Designing a minibinder against a PEP-utilising enzyme mobile domain

The target was a bacterial PEP-utilising enzyme mobile domain-containing protein, and the sequence used may represent just one domain of it.

Target sequence: MMTRELSKSPSERLRVPGCVVRFTTESGMMKIGHGEITSGKGCTGVLRVVQSIQDVLELMQGDLSETIVLTTSASATTLTPIFPKIKGIICTAGGPTSHLAIVAREFGLPCVMGSEIHYDGQLDGQRVSFNDEGEIFLASHE

The starting design was a helical minibinder of 64 residues: SDADIFEGIFKYFIRLLQSGSSPDEAYREVKKLFDKKKDKFKSKRRYEILLEGFDELVEAIKNQ

Predicted complex (target, then binder):
Amino acid sequence: MMTRELSKSPSERLRVPGCVVRFTTESGMMKIGHGEITSGKGCTGVLRVVQSIQDVLELMQGDLSETIVLTTSASATTLTPIFPKIKGIICTAGGPTSHLAIVAREFGLPCVMGSEIHYDGQLDGQRVSFNDEGEIFLASHE
Amino acid sequence: SDADIFEGIFKYFIRLLQSGSSPDEAYREVKKLFDKKKDKFKSKRRYEILLEGFDELVEAIKNQ
């Protein structure tokens, strides 16, 4: 019938302030942080928050080939069992000389250290990426 | 791959525990297997790192 606003026509995305921003936000990547790339290059995957060895034990039960680990510890000790299987690491502490960074480099594993994350929502399970400049993004769609 | 080797060793450790071995007994058996596969890892450095990680994993299991 005549319900033009719901038709999804190309002209629907026009010139309305705020609405354009909404469509752009819904389809684009949102920067949520930054850090220092210390090994590898940027990558994209599914974020898993790891805070303990128990988290590592649980992760070892599944397929980690798309997994990017978020951790607050600059030590590799608890993470080494999964290093051969994961796609990358984001760490909110440390820098290029940290134990985690050195070990990640040995495995050629993309790694961002000293990351500042500015996001209030749930990150665990979300698709994220970081680029070669250490900028960290949340993907708005699968 | 190093992931496949490590996962196989970890699964063996879990099976030993499930069959009634103590954590210390299971660890001793698994360490023999780790040493036997030393040259199968991509580098000596990777072997050392993964062995250290396995030790930490075993200690966490023992303290549960």

The site was mostly helical and largely hydrophobic. Target I53, V56, L57 and M60 formed one side, T77, T78, T80, P81 and P84 ran through the middle, and V103 and F107 formed the other side, with K85 and E106 supplying charge. The binder met this surface with helices 1 and 3. All structures and all effects on binding were computed rather than measured.

1. Introducing E7M/E56Q was predicted to leave binding about the same. In helix 1, binder E7 had formed a salt bridge with target K85, whereas methionine lay against target M60 and K85, perhaps making up for the lost charge pair. In helix 3, glutamine at 56 touched target T77 as glutamate had. The starting sequence remained the working design.

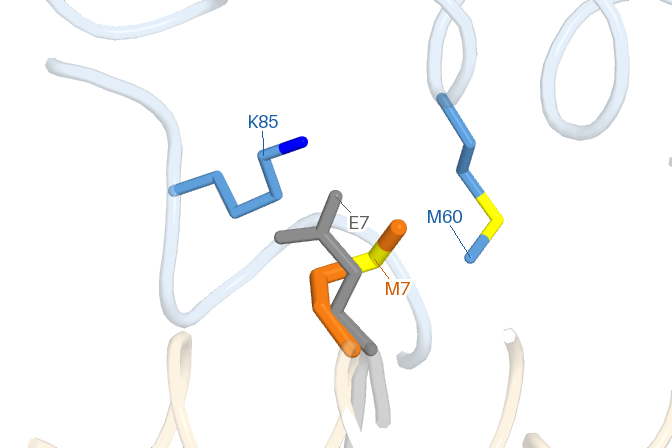
E7M is shown near target M60 and K85, with the old side chain gray, the new one orange and target residues blue. Each close-up shows one of several predicted models, with close polar atoms joined by dashes; a bond that most other predictions lack is treated as absent in the text.

2. As for I49S/G53Q, the binder ended up with far worse predicted binding. Binder I49 in helix 3 had nestled among target T80, V103, E106 and F107, while G53 only grazed target T77, T80 and P81. The variant could not be placed reliably and was dropped. Serine may have removed a hydrophobic anchor, or glutamine may have crowded a close approach.

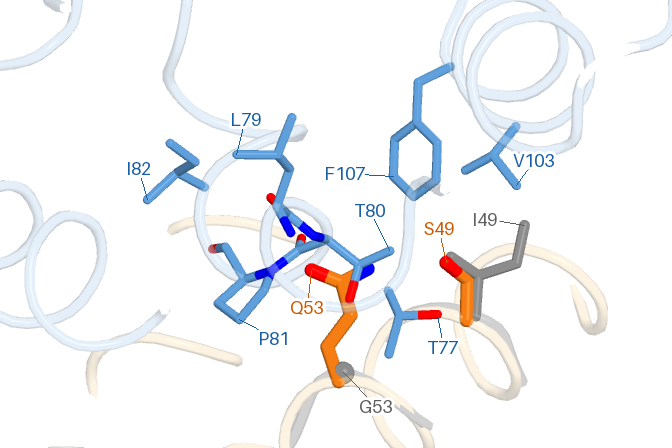
I49S/G53Q is laid onto the earlier design's pose, near target T77, T80, P81, V103 and F107.

3. There was reason to expect that A3F/A60M made binding weaker. Phenylalanine at binder position 3 added target P81 and I82 to alanine's contacts with P84 and K85, and methionine at 60 reached target T78 as well as I53. However, binder R46 lost its hydrogen bond to the backbone of target F107. The extra bulk may have disturbed the fit, and neither edit was kept.

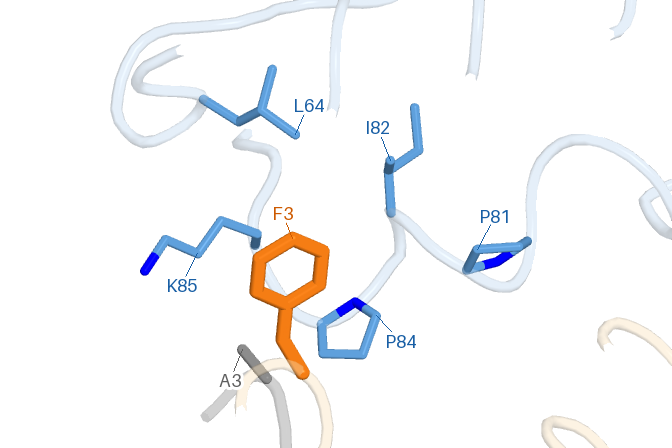
A3F is shown with target P81, I82, P84 and K85.

4. L57D made the binder bind far worse in the prediction. This helix 3 leucine had rested on target I53, L57 and M60. Aspartate instead hydrogen-bonded to target S75 and T77, and the pose shifted, taking binder F6 off target M60 and binder F10 off target L57. The new polar bonds apparently could not replace the hydrophobic packing, so leucine stayed.

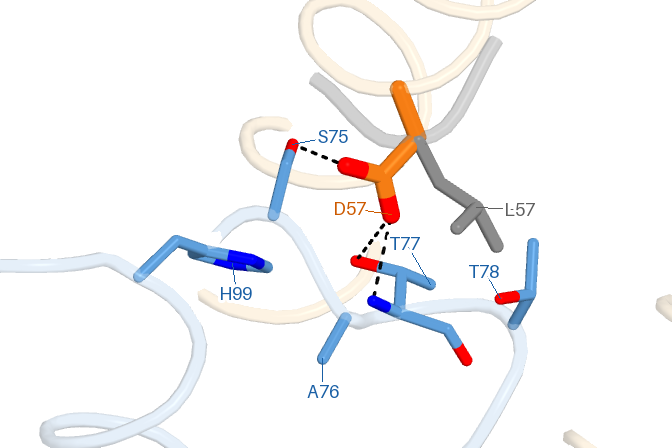
L57D is shown near target S75 and T77, with the old binder laid onto the new pose.

5. Introducing E7L was predicted to lower binding. The salt bridge to target K85 disappeared, and leucine scarcely reached either that lysine or target M60. Compared with the methionine of step 1, this suggested that the position needed some substantial contact with the target, charged or otherwise. The edit was discarded.

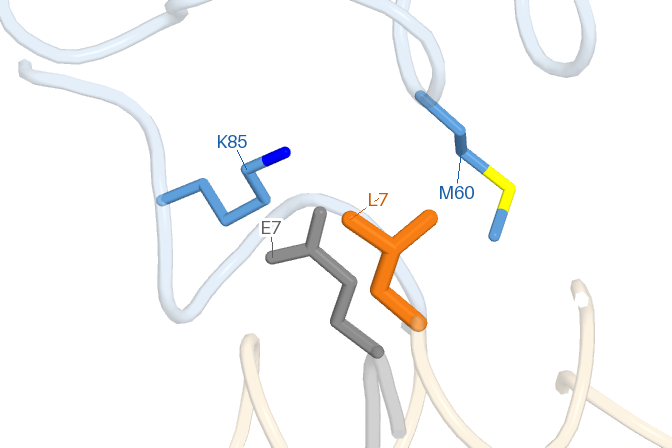
E7L is shown beside target M60 and K85.

6. With L50M/E56Q/I61F, the binder ended up binding worse in the model. All three helix 3 positions kept their partners: 50 on target P84 and F107, 56 on target T77, and 61 on target L57. The contacts did not explain the decline, and the working design was unchanged.

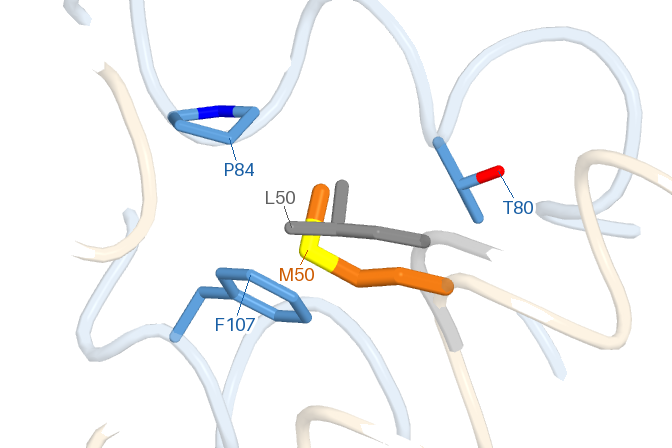
L50M is shown with target T80, P84 and F107.

7. There was reason to expect that G53A/E56L made binding neither stronger nor weaker. Alanine's methyl group settled on target T80 and P81, and leucine at 56 touched target I53 and T78 in addition to T77. Meanwhile binder F6, F10 and I49 lost contact with target M60, L57 and E106, respectively. Gains and losses may have cancelled, and the pair was not carried forward.

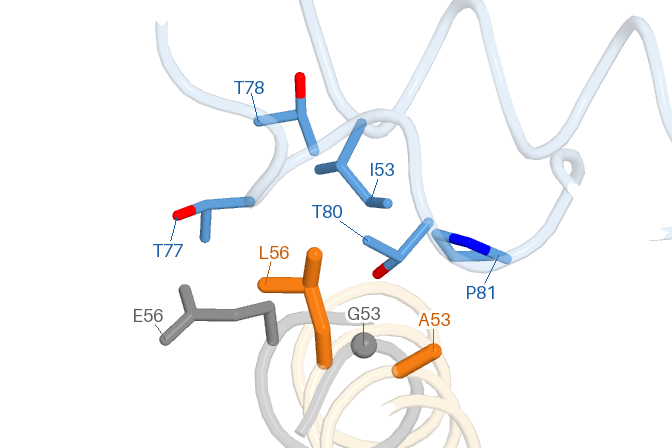
G53A/E56L is shown against target I53, T77, T78, T80 and P81.

8. A3I/R46M/E56R gave a binder predicted to bind far worse. With no dependable pose, only the old contacts could be read: binder A3 on target P84 and K85, R46 on target F107, and E56 on target T77. A methionine side chain could not replace arginine's hydrogen bond to the target backbone, but any of the three edits might have contributed. All were dropped.

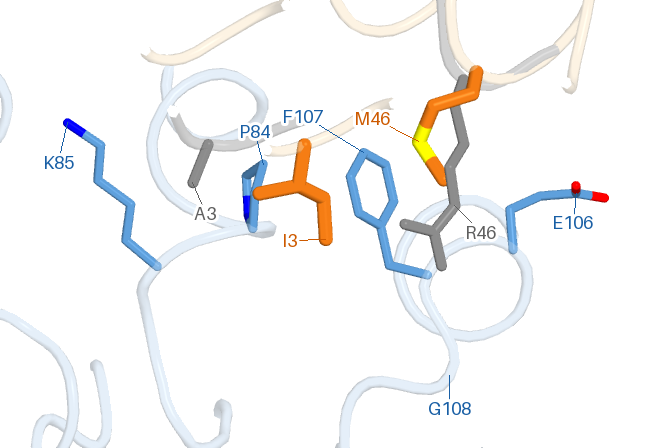
R46M and A3I are shown with target P84, K85, E106 and F107.

9. Introducing A3T/L50F was expected to lower binding sharply. Threonine at 3 kept target P84 but lost K85, while phenylalanine at 50 retained leucine's partners, target P84 and F107. Binder R45 and R46 gained salt bridges to target E106, yet R46 lost its backbone hydrogen bond, and binder F6 and F10 left target M60 and L57. The new charge pairs seemed poor compensation, and the variant was set aside.

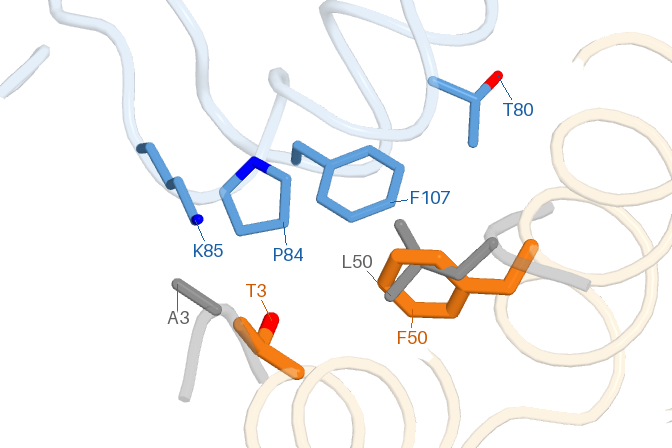
A3T/L50F is shown near target T80, P84, K85 and F107.

10. As for R46Y, predicted binding ended up far worse. The arginine, early in helix 3, had both leaned on target F107 and hydrogen-bonded to its backbone. No convincing complex emerged with tyrosine, so a poor fit of its large, rigid ring was only an inference. Arginine stayed.

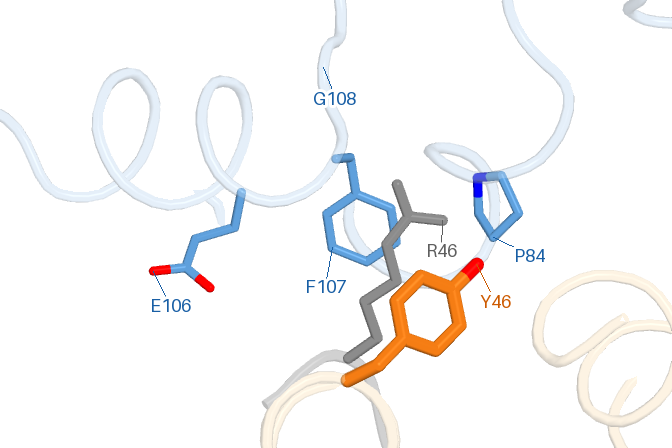
R46Y is shown with target P84, E106, F107 and G108.

11. There was reason to expect that E7R/L57Y made binding much weaker. Arginine put a positive charge where glutamate had paired with target K85, and tyrosine brought bulk and a hydroxyl to where leucine had met target I53, L57 and M60. Either could have been costly, but the pose was too uncertain to say. Neither was kept.

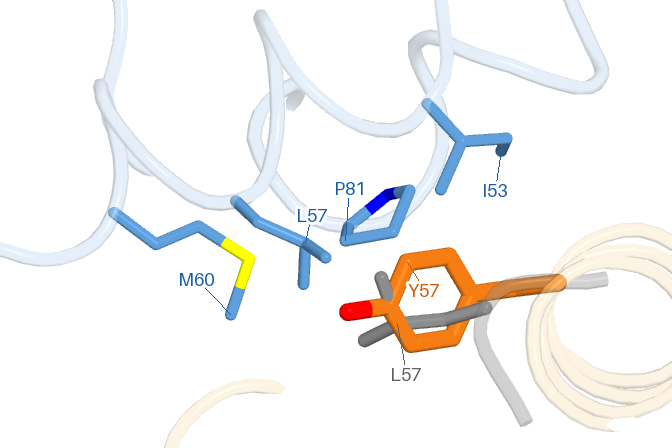
Binder L57Y is shown with target I53, L57, M60 and P81.

12. R46F left the binder with far worse computed binding. As with tyrosine, there was no reliable pose to show what became of the contacts with target F107. Tyrosine's hydroxyl was therefore unlikely to have been the whole problem, and a bulky six-membered ring seemed ill suited here. The working design was still the starting sequence.

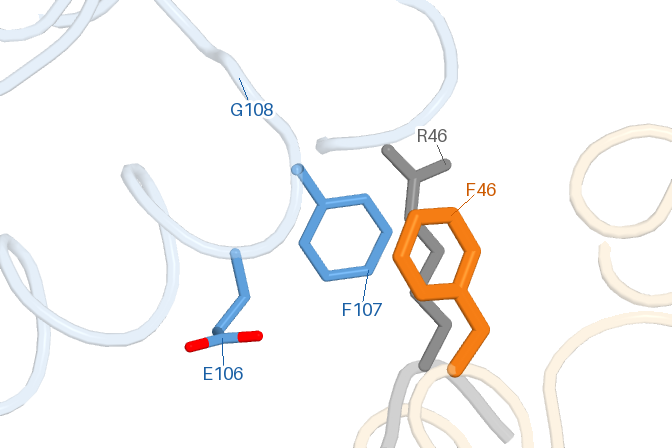
R46F is shown beside target E106, F107 and G108.

13. Introducing F10Q was predicted to raise binding. In helix 1, phenylalanine had covered target L57 and M60. Glutamine kept the M60 contact and hydrogen-bonded to the backbone of target P81. The pose shifted, moving binder F6 from target M60 to P84, and bringing binder E7 against target K85 and binder I14 against target M60. Binder S43 and R46 lost their respective hydrogen bonds to target E106 and F107. An amide able to reach the backbone probably favored this new seating, and F10Q entered the working design.

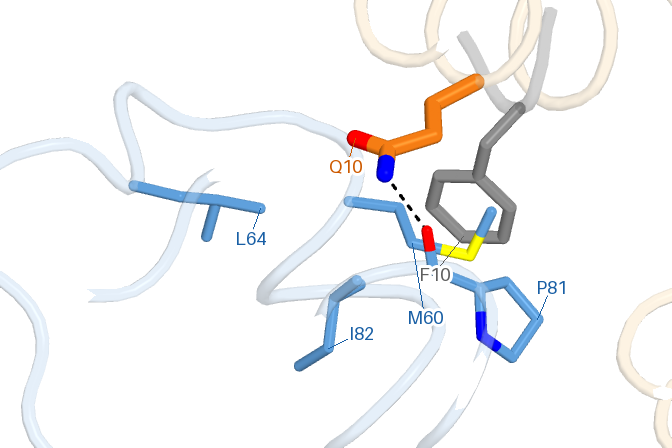
F10Q is shown near target M60 and P81, with the old binder laid onto the new pose.

14. As for E7D/R46H, the binder ended up binding better in the prediction. Aspartate stayed against target K85, though without the salt bridge in this model. Histidine preserved what arginine had been doing in the shifted pose, hydrogen-bonding to the backbone of target E106 and touching F107, while binder R45 lost target E106. A compact polar ring may have fitted where larger rings had not, but neither edit was tested alone. Both were carried forward.

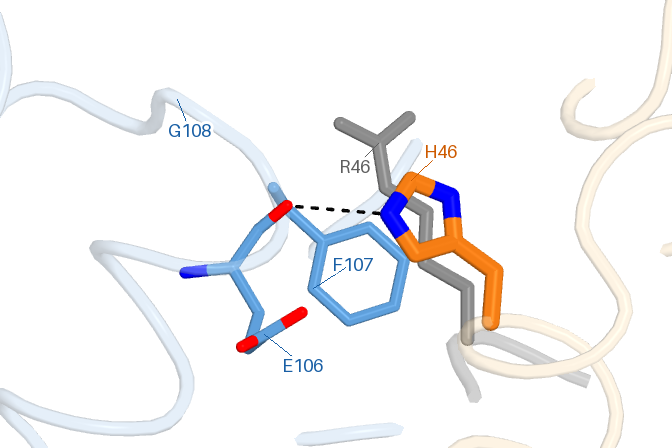
R46H is shown beside target E106, F107 and G108.

15. There was reason to expect that F6Y/V30I/E56A made binding stronger. Tyrosine at 6 kept target P84 but lost P81, and position 30 in helix 2 had no persistent target contact before or after. Alanine at 56 touched target T78 as well as T77. The backbone of binder I49 gained a hydrogen bond to target T80, binder Q10 reached target K85, and binder R45 regained target E106. A smaller residue at 56 may have let helix 3 settle closer, although its share could not be separated. All three edits joined the working design.

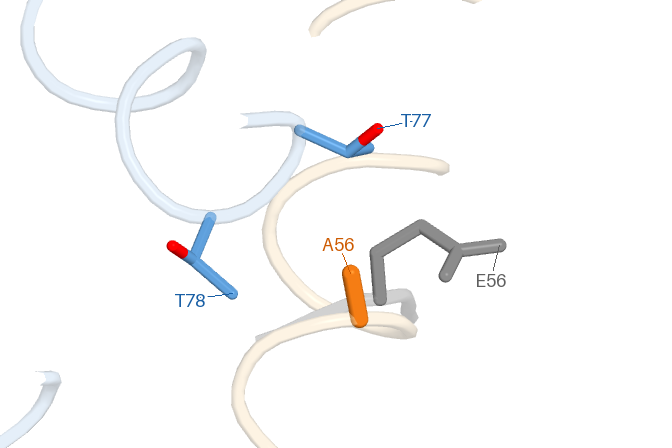
E56A is shown with target T77 and T78.

16. D4A/Y6M gave a binder predicted to bind better. Methionine at 6 lay on target P81 instead of P84, while position 4 made no lasting target contact as either residue. Binder D2 and A3 now met target P84, and A3 also met K85. Binder Q10 and I14 lost their packing on target K85 and M60, and the hydrogen bond to target T80 disappeared. A flexible methionine and a helix-favoring alanine may have helped seat the start of helix 1. Both were kept.

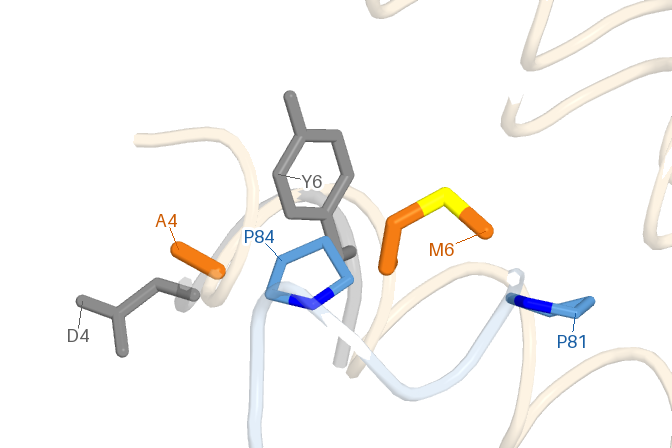
D4A/Y6M is shown with target P81 and P84.

17. Introducing L57F was predicted to leave binding essentially unchanged. Phenylalanine kept leucine's contacts with target I53, V56 and M60 and added target L57 and T78, but binder F54 lost target M60. The patch appeared to accept a larger hydrophobe at a neighbor's expense, and the working design retained leucine.

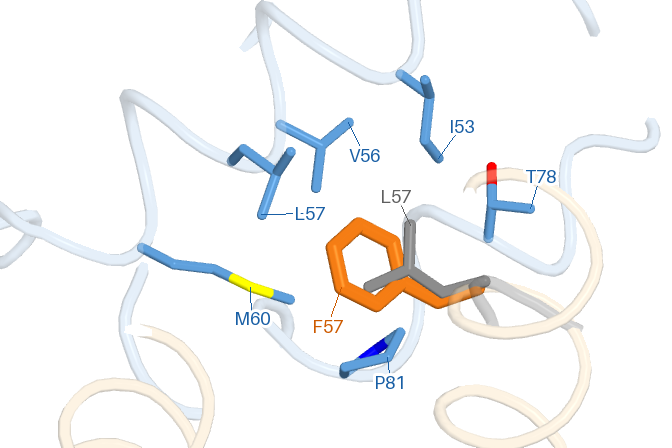
Binder L57F is shown among target I53, V56, L57, M60 and T78.

18. With L50R/A56L, modelled binding ended up far worse. Arginine at 50 still touched target P84 and F107 but lost P81, and leucine at 56 met only target T77, as alanine had. Binder M6 and I14 gained contacts, while binder D2, A3 and K11 lost target P84, K85 and Q61, respectively. A charge against nonpolar rings was the likelier culprit, since leucine at 56 had been tolerated in step 7, albeit in another background. Both edits were dropped.

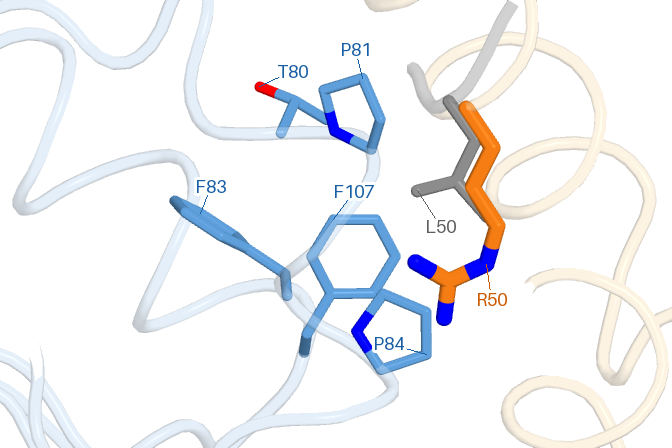
L50R is shown with target P81, P84 and F107.

19. There was reason to expect that D2M/L57Y/A60Q made binding much weaker. Methionine at 2 let go of target P84. Tyrosine at 57 kept target M60 but traded I53 and V56 for P81, and glutamine at 60 left target I53 and merely brushed T78. Binder F54 and I61 also lost target M60 and L57. The end of helix 3 seemed to have loosened from the hydrophobic patch, and the variant was not kept.

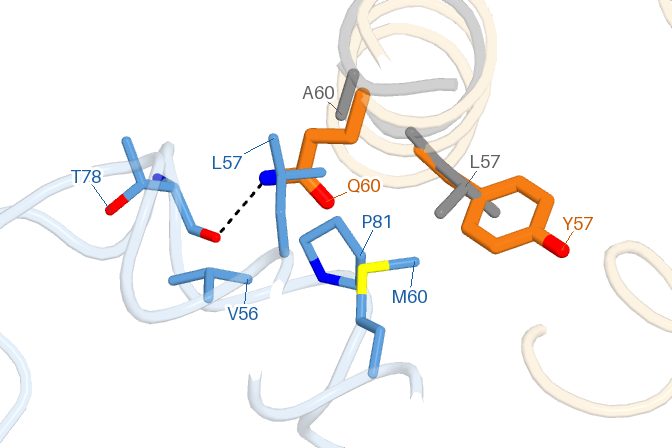
L57Y and A60Q are shown near target V56, M60, T78 and P81, with the old binder laid onto the new pose.

The best design was the one from step 16, carrying D4A/F6M/E7D/F10Q/V30I/R46H/E56A. It was predicted to bind far better than the start, with a confidently modelled interface.

Final sequence: SDAAIMDGIQKYFIRLLQSGSSPDEAYREIKKLFDKKKDKFKSKRHYEILLEGFDALVEAIKNQ

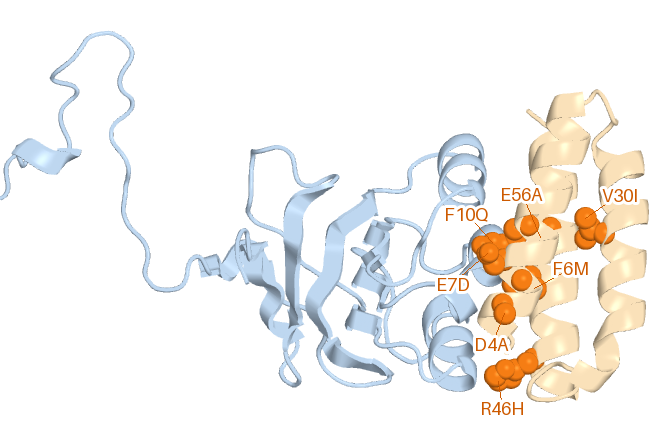
The whole final complex is shown with the target pale blue, the binder pale orange and side chains that differ from the start as orange spheres.

Overall, the predictions favored a hydrophobic face on binder helix 3. Binder I49 and L50 covered target F107, L50 and F54 met target P81, and binder L57, A60 and I61 covered the patch formed by target I53, V56, L57 and M60. Binder position 57 accepted leucine or phenylalanine, and the best design had small residues at 3, 53, 56 and 60.

Around that face, they favored polar side chains that reached the target backbone: glutamine at binder position 10 for target P81, the only gain isolated to one edit, and histidine or arginine at 46 near target E106 and F107. In the final model, binder M6 rested on target P81, while target K85 formed a salt bridge with binder D7 and a hydrogen bond with binder Q10.

The clearest binder residues to avoid were aspartate at 57, phenylalanine or tyrosine at 46, and leucine at 7. Variants that replaced I49 or L50, enlarged A3 or A60, or put tyrosine at 57 were also predicted to bind worse, though those edits always came with others.